Designing a minibinder for a DUF427 domain-containing protein

How does a small helical protein fit a surface that mixes nonpolar side chains, acidic groups and exposed backbone? Covering nonpolar atoms is generally favorable, but polar groups that lose their water need new partners. An 80-residue minibinder faces this problem on a DUF427 domain-containing protein from Microbacterium. All structures and binding outcomes here are computed predictions, not measurements.

Target: MQAVFEGTVIANADDADVVVVEGDRYFPPTSITEGVLQAGSTSDSPSGQGERQSYAIRVGEQDHEDLAWAHLHPSAEAVERAGVDFSGYVAFAPAVTVREGVVPQEGALP

Starting binder: SLYSFSESLSPEERAAGRIIADLLVAQAEHLVEEDGNLVRIMRFMRRLRRMRRNSRRPAFRQVASKILELTERLLREAMQ

Co-folded model of the target and the binder:
Amino acid sequence: MQAVFEGTVIANADDADVVVVEGDRYFPPTSITEGVLQAGSTSDSPSGQGERQSYAIRVGEQDHEDLAWAHLHPSAEAVERAGVDFSGYVAFAPAVTVREGVVPQEGALP
Amino acid sequence: SLYSFSESLSPEERAAGRIIADLLVAQAEHLVEEDGNLVRIMRFMRRLRRMRRNSRRPAFRQVASKILELTERLLREAMQ
């Protein structure tokens, strides 16, 4: 599964390693393209998943504000619904395209 | 400390390393202290070893090494 912004892959992980929470895809911190995450303008924003830390995304020499976020301490309810703790995982705003990084073998077997 | 980087690294490189370190600390602490699932912990550590080995950026290699040390220490403490 890949996150792409302005033609640049900014995260790439196996689909099984990505957590879906409330329709958003959360990528492991080790799957983020190095140097893409920059300090955001907002550090603590209430959310249904718990307090979130916002980040800018750097592509080329430009920083794009508030296109990524993480939960350092996600709520117990969000962790239970997800079935896995996504502490430190990174999700992206709608301006970022998320697509499969590994193509399913559809129709591989009759 | 986890945020002490080589003095030869630029302020920008150190700032990038600090961001990823915060995310990885949150994940490491939860995996060991709350989850306790050894398969998930070992997978996390394998990813850190790959990052330490393969990252082209010194700050990220240093973070990977420091978080591996933290995770190993947390595991030793949890097994007492």

Each design mutates the best binder so far, called the current lead, and is compared with it.

Q: What does p.His30Arg do? In binder helix 1, His30 lies against target Asp85 and hydrogen-bonds to it.

A: The modelled interface improves, and this design becomes the current lead. Arg30 forms a salt bridge with target Asp85 and a hydrogen bond to target Ser87. Its reach and positive charge probably suit this acidic loop.

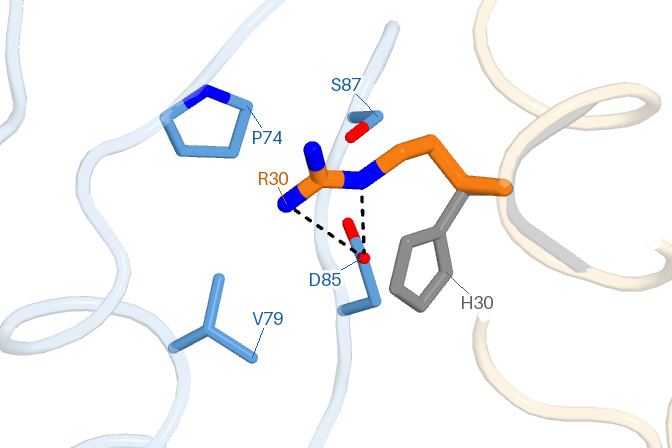
The p.His30Arg site, with the old side chain in gray, the new one in orange, and target Pro74, Val79, Asp85 and Ser87 in blue. These views use one predicted model apiece and draw its polar contacts as dashes; some don't hold up in repeat predictions, and the text doesn't count them.

Q: How does p.Asn54Arg + p.Phe60Arg fare? Asn54 in binder helix 2 has no steady partner, while Phe60 in helix 3 rests on target Glu34.

A: It ranks higher, and both mutations carry forward. Arg60 still meets Glu34 and adds hydrogen bonds to the target backbone at Thr30 and Ile32. Arg54 only grazes Glu34, so Arg60 seems the likelier contributor, although neither is tested alone.

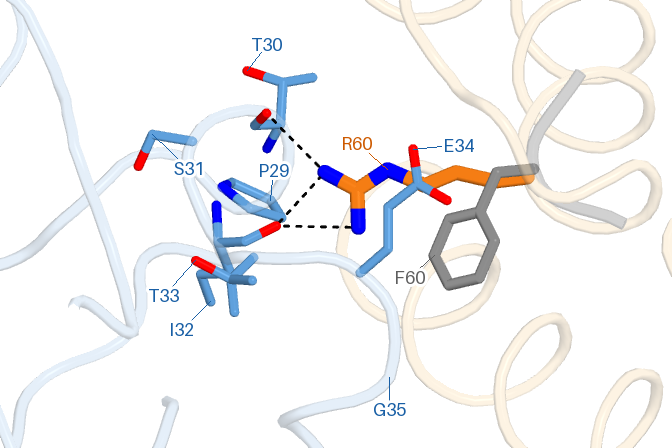
The p.Phe60Arg site beside target Thr30, Ile32 and Glu34.

Q: What follows from p.Ser55Lys? This binder loop serine just brushes target Glu34.

A: The design ranks worse and is dropped. Lys55 finds no steady partner, and binder Arg56 and Arg57 lose their backbone hydrogen bonds to Glu34, suggesting a disturbed loop.

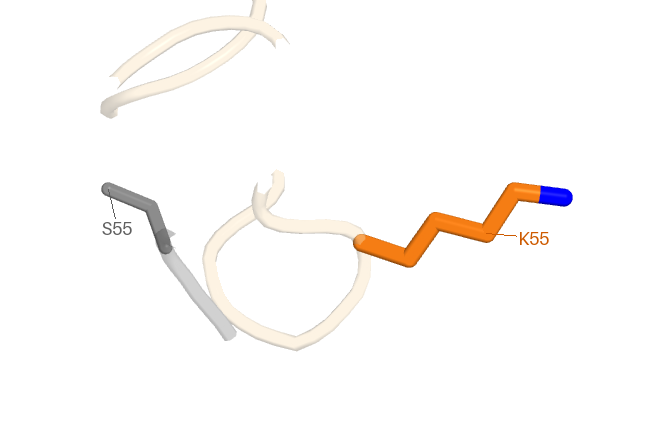
The p.Ser55Lys site, with the old binder overlaid on the new pose and no target residue near enough to draw.

Q: What about p.Arg47Asn + p.Arg57Met? In binder helix 2, Arg47 salt-bridges target Asp17 and touches target Thr30. The loop's Arg57 contacts target Glu34, including a backbone hydrogen bond.

A: The ranking hardly moves, so the current lead stays. Asn47 still touches Thr30 and Met57 touches Glu34, but the salt bridge and backbone bond disappear. A hydrogen bond from binder Ser55 to Glu34 may compensate.

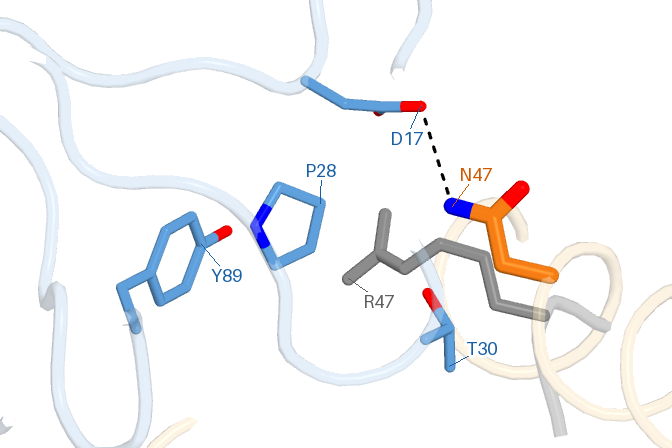
The p.Arg47Asn site near target Asp17 and Thr30.

Q: And p.Arg47Gln, replacing that same partner of target Asp17 and Thr30?

A: This is a better predicted binder and becomes the current lead. Gln47 hydrogen-bonds to Asp17 and still touches Thr30, while binder Arg43 gains a salt bridge to target Asp14. A neutral amide may leave the neighboring arginine freer to engage these acids.

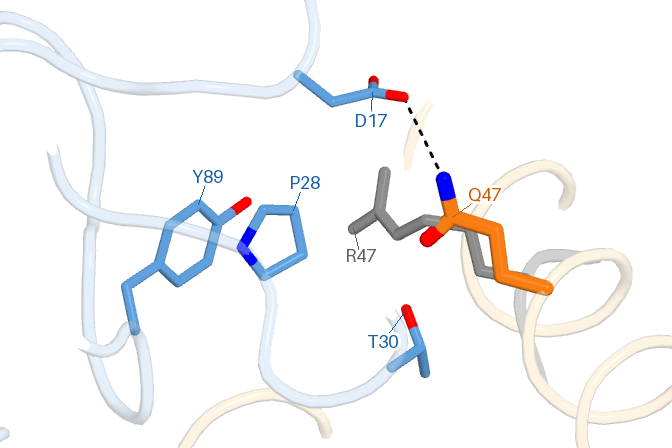
The p.Arg47Gln site near target Asp17 and Thr30.

Q: What happens with p.Ile19Glu? In binder helix 1, Ile19 sits against target Leu37, Gln38, Ala39 and Tyr55.

A: The modelled interface deteriorates sharply. Glu19 touches the same residues, but probably pays heavily for burying a charge on a largely nonpolar patch. Binder Arg43 also loses its salt bridges.

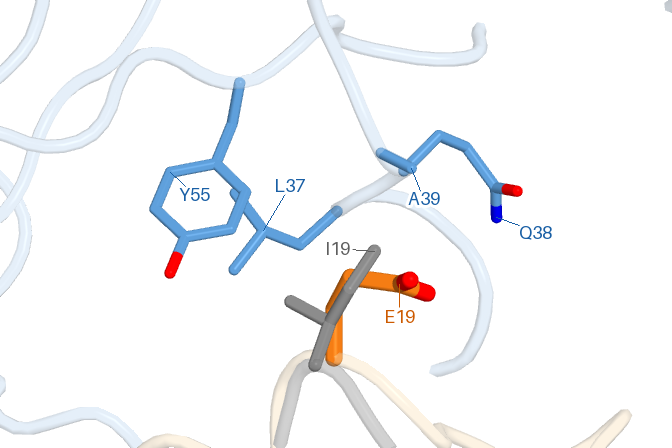
The p.Ile19Glu site among target Leu37, Gln38, Ala39 and Tyr55.

Q: How does p.Arg56Ala compare? Binder Arg56 hydrogen-bonds to target Glu34 through its backbone.

A: It ranks far lower. Ala56 makes no steady contact despite having the same backbone atoms. The arginine side chain may help position the loop or attract the nearby acid.

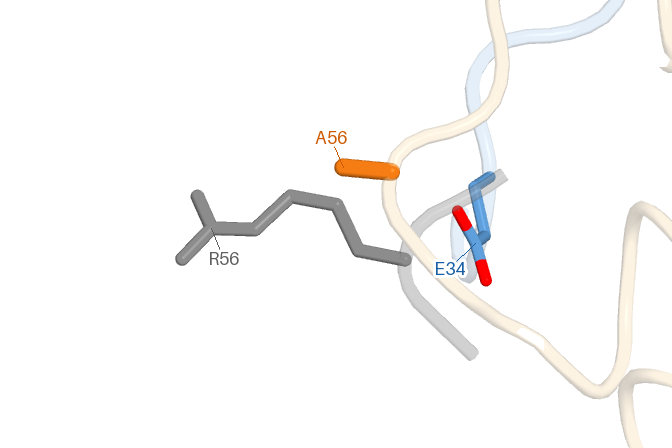
The p.Arg56Ala site with target Glu34.

Q: What comes of p.Arg43Lys + p.Arg57Lys? In binder helix 2, Arg43 pairs with target Asp14 and Asp17, while the binder's Arg57 backbone bonds to target Glu34.

A: The design ranks about level and is not adopted. Lys43 pairs only with Asp17, and Lys57 keeps the backbone bond. Retaining positive charge may be enough here.

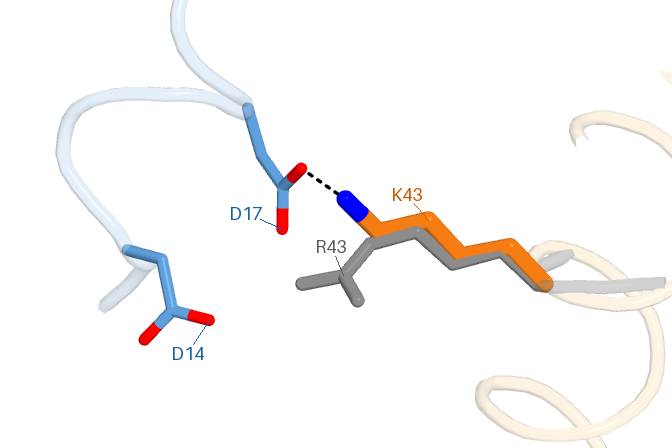
The p.Arg43Lys site with target Asp14 and Asp17.

Q: What does p.Ala16Asn + p.Ser55Lys do? Ala16 in binder helix 1 lightly touches target Leu37, as binder Ser55 does target Glu34.

A: The result is a much poorer predicted binder. Asn16 hydrogen-bonds to the target backbone at Gly35 and Leu37, but Lys55 has no steady partner and binder Arg56 loses its backbone bond. This echoes the earlier Lys55 design, though Asn16 may add its own cost.

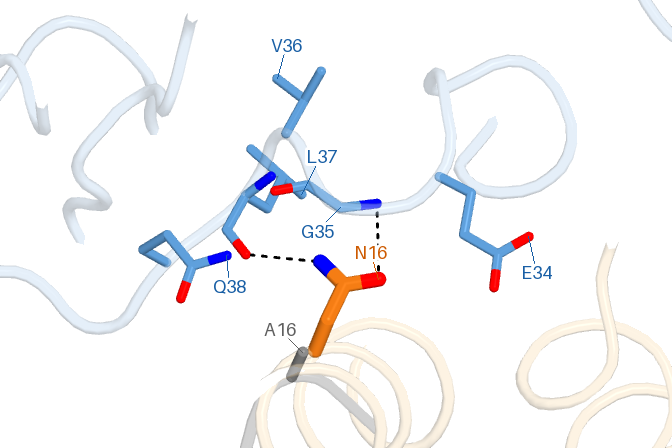
The p.Ala16Asn site beside target Gly35 and Leu37.

Q: How does p.Arg56Tyr + p.Arg60Tyr fare? Both binder arginines contact target Glu34, and Arg60 also bonds to the backbone of target Ile32.

A: It ranks far worse. Both tyrosines still contact Glu34, but the Ile32 bond is gone, as is the bond from binder Gln47 to target Asp17. Lost bonds and lost charge could both matter, and the two mutations cannot be separated.

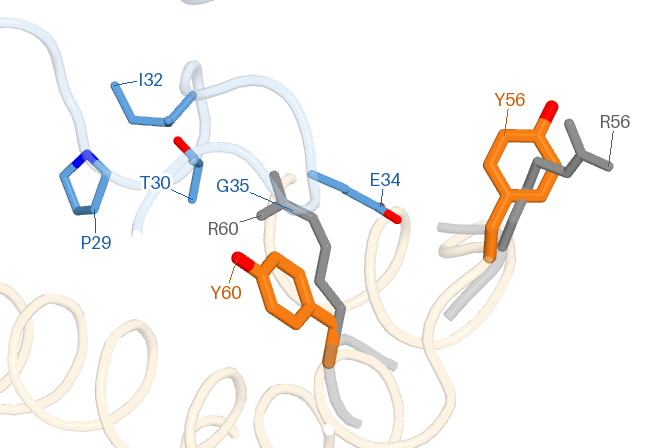
The p.Arg56Tyr + p.Arg60Tyr sites near target Ile32 and Glu34.

Q: What about p.Ile19Ser, where the binder's isoleucine covers target Leu37, Gln38, Ala39 and Tyr55?

A: The design ranks much lower. No reliable bound arrangement emerges, so its contacts cannot be described. Small, polar serine presumably cannot replace the isoleucine's nonpolar bulk.

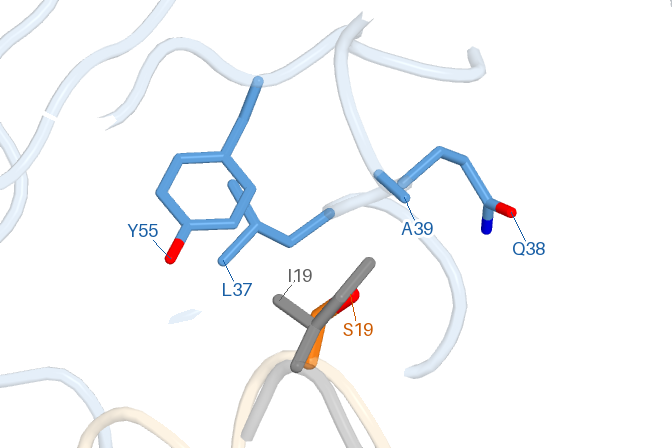
The p.Ile19Ser site with target Leu37, Gln38, Ala39 and Tyr55.

Q: What follows from p.Arg43Tyr, at the binder's salt bridges to target Asp14 and Asp17?

A: The modelled interface deteriorates. Tyr43 hydrogen-bonds to Asp17, but the salt bridges vanish and binder Gln47 loses its bond to that acid. Together with the lysine design, this suggests a preference for positive charge.

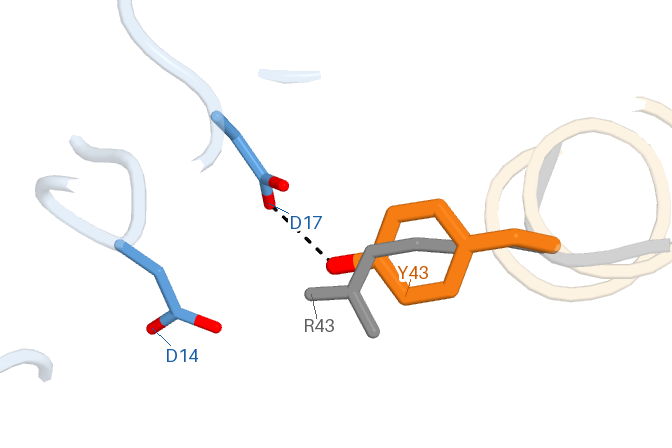
The p.Arg43Tyr site with target Asp14 and Asp17.

Q: What happens with p.Leu23Asn? In binder helix 1, Leu23 nestles against target Pro29, Tyr55 and Gly88.

A: It ranks lower. Asn23 hydrogen-bonds to Tyr55 and the Gly88 backbone, which probably fails to repay the cost of taking an amide out of water.

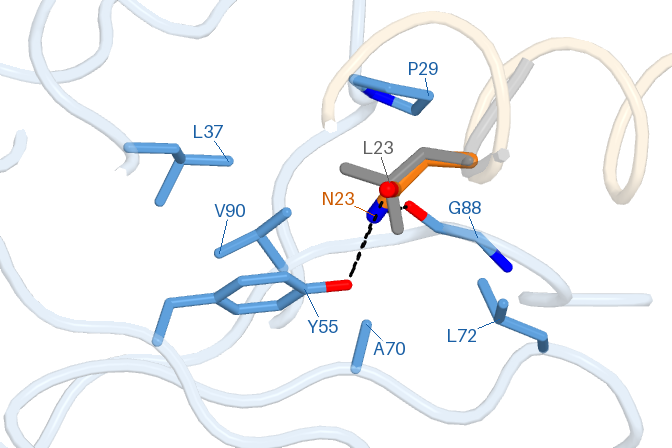
The p.Leu23Asn site among target Pro29, Tyr55, Leu72 and Gly88.

Q: And p.Leu23Met, at the same contact with target Pro29, Tyr55 and Gly88?

A: This is a poorer predicted binder. Met23 keeps those partners and also reaches target Leu37 and Val90, so the contacts do not explain the decline. Methionine's flexibility may carry a cost.

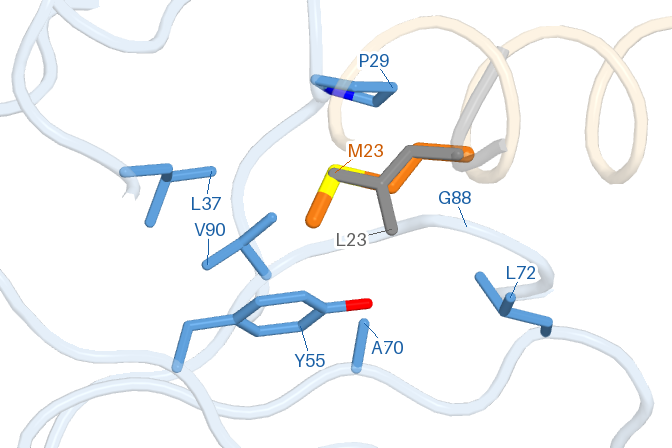
The p.Leu23Met site among target Pro29, Leu37, Tyr55 and Val90.

Q: How does p.Leu23Pro compare, again replacing the leucine against target Pro29, Tyr55 and Gly88?

A: The modelled interface deteriorates greatly. Pro23 touches target Leu72 but loses Tyr55. Proline lacks a backbone amide hydrogen and probably strains helix 1.

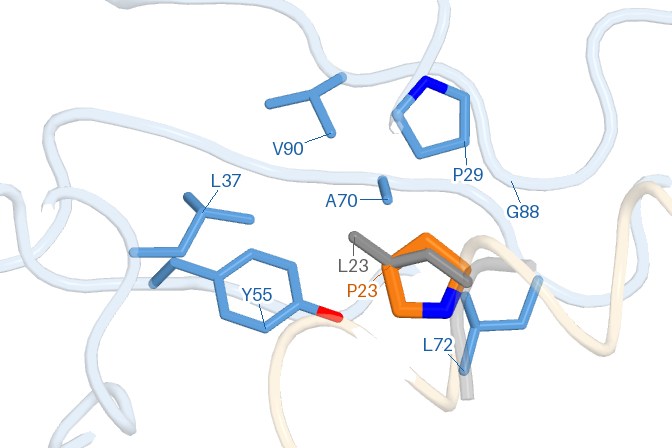
The p.Leu23Pro site among target Pro29, Tyr55, Leu72 and Gly88.

Q: What does p.Arg54Asn + p.Arg60Asn do? Binder Arg54 has no steady partner, while Arg60 bonds to the backbone of target Ile32 and rests on target Glu34.

A: It ranks far worse. Asn54 remains unengaged, and Asn60 only skims Glu34. Asparagine at position 60 is plausibly too short to reach the target backbone, though position 54 also loses a charge.

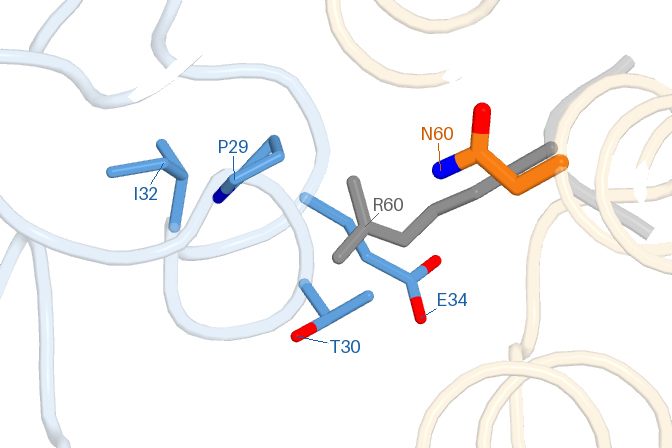
The p.Arg60Asn site near target Thr30, Ile32 and Glu34.

The best design overall carries p.His30Arg + p.Arg47Gln + p.Asn54Arg + p.Phe60Arg. It ranks far higher than the start, and its interface is predicted with confidence.

Final binder: SLYSFSESLSPEERAAGRIIADLLVAQAERLVEEDGNLVRIMRFMRQLRRMRRRSRRPARRQVASKILELTERLLREAMQ

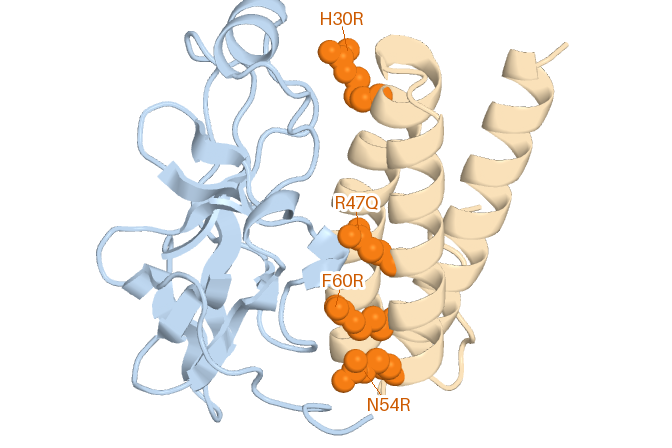
The final complex, with the target in pale blue, the binder in pale orange and side chains that differ from the start as orange spheres.

The predictions favor a nonpolar center, with binder Ile19 and Leu23 covering the patch around target Pro29, Leu37 and Tyr55. Around it, they favor binder Arg30 facing target Asp85, a positive side chain at binder position 43 facing target Asp14 and Asp17, and neutral Gln47 alongside. Near target Ile32 and Glu34, they favor a binder that keeps Ser55 and Arg56 in its loop and probably Arg60, which is only mutated in pairs.

They disfavor charged or small polar residues in the center, methionine or proline at binder position 23, tyrosine at 43, lysine at 55 and alanine at 56. Extra contacts alone do not make a better predicted binder.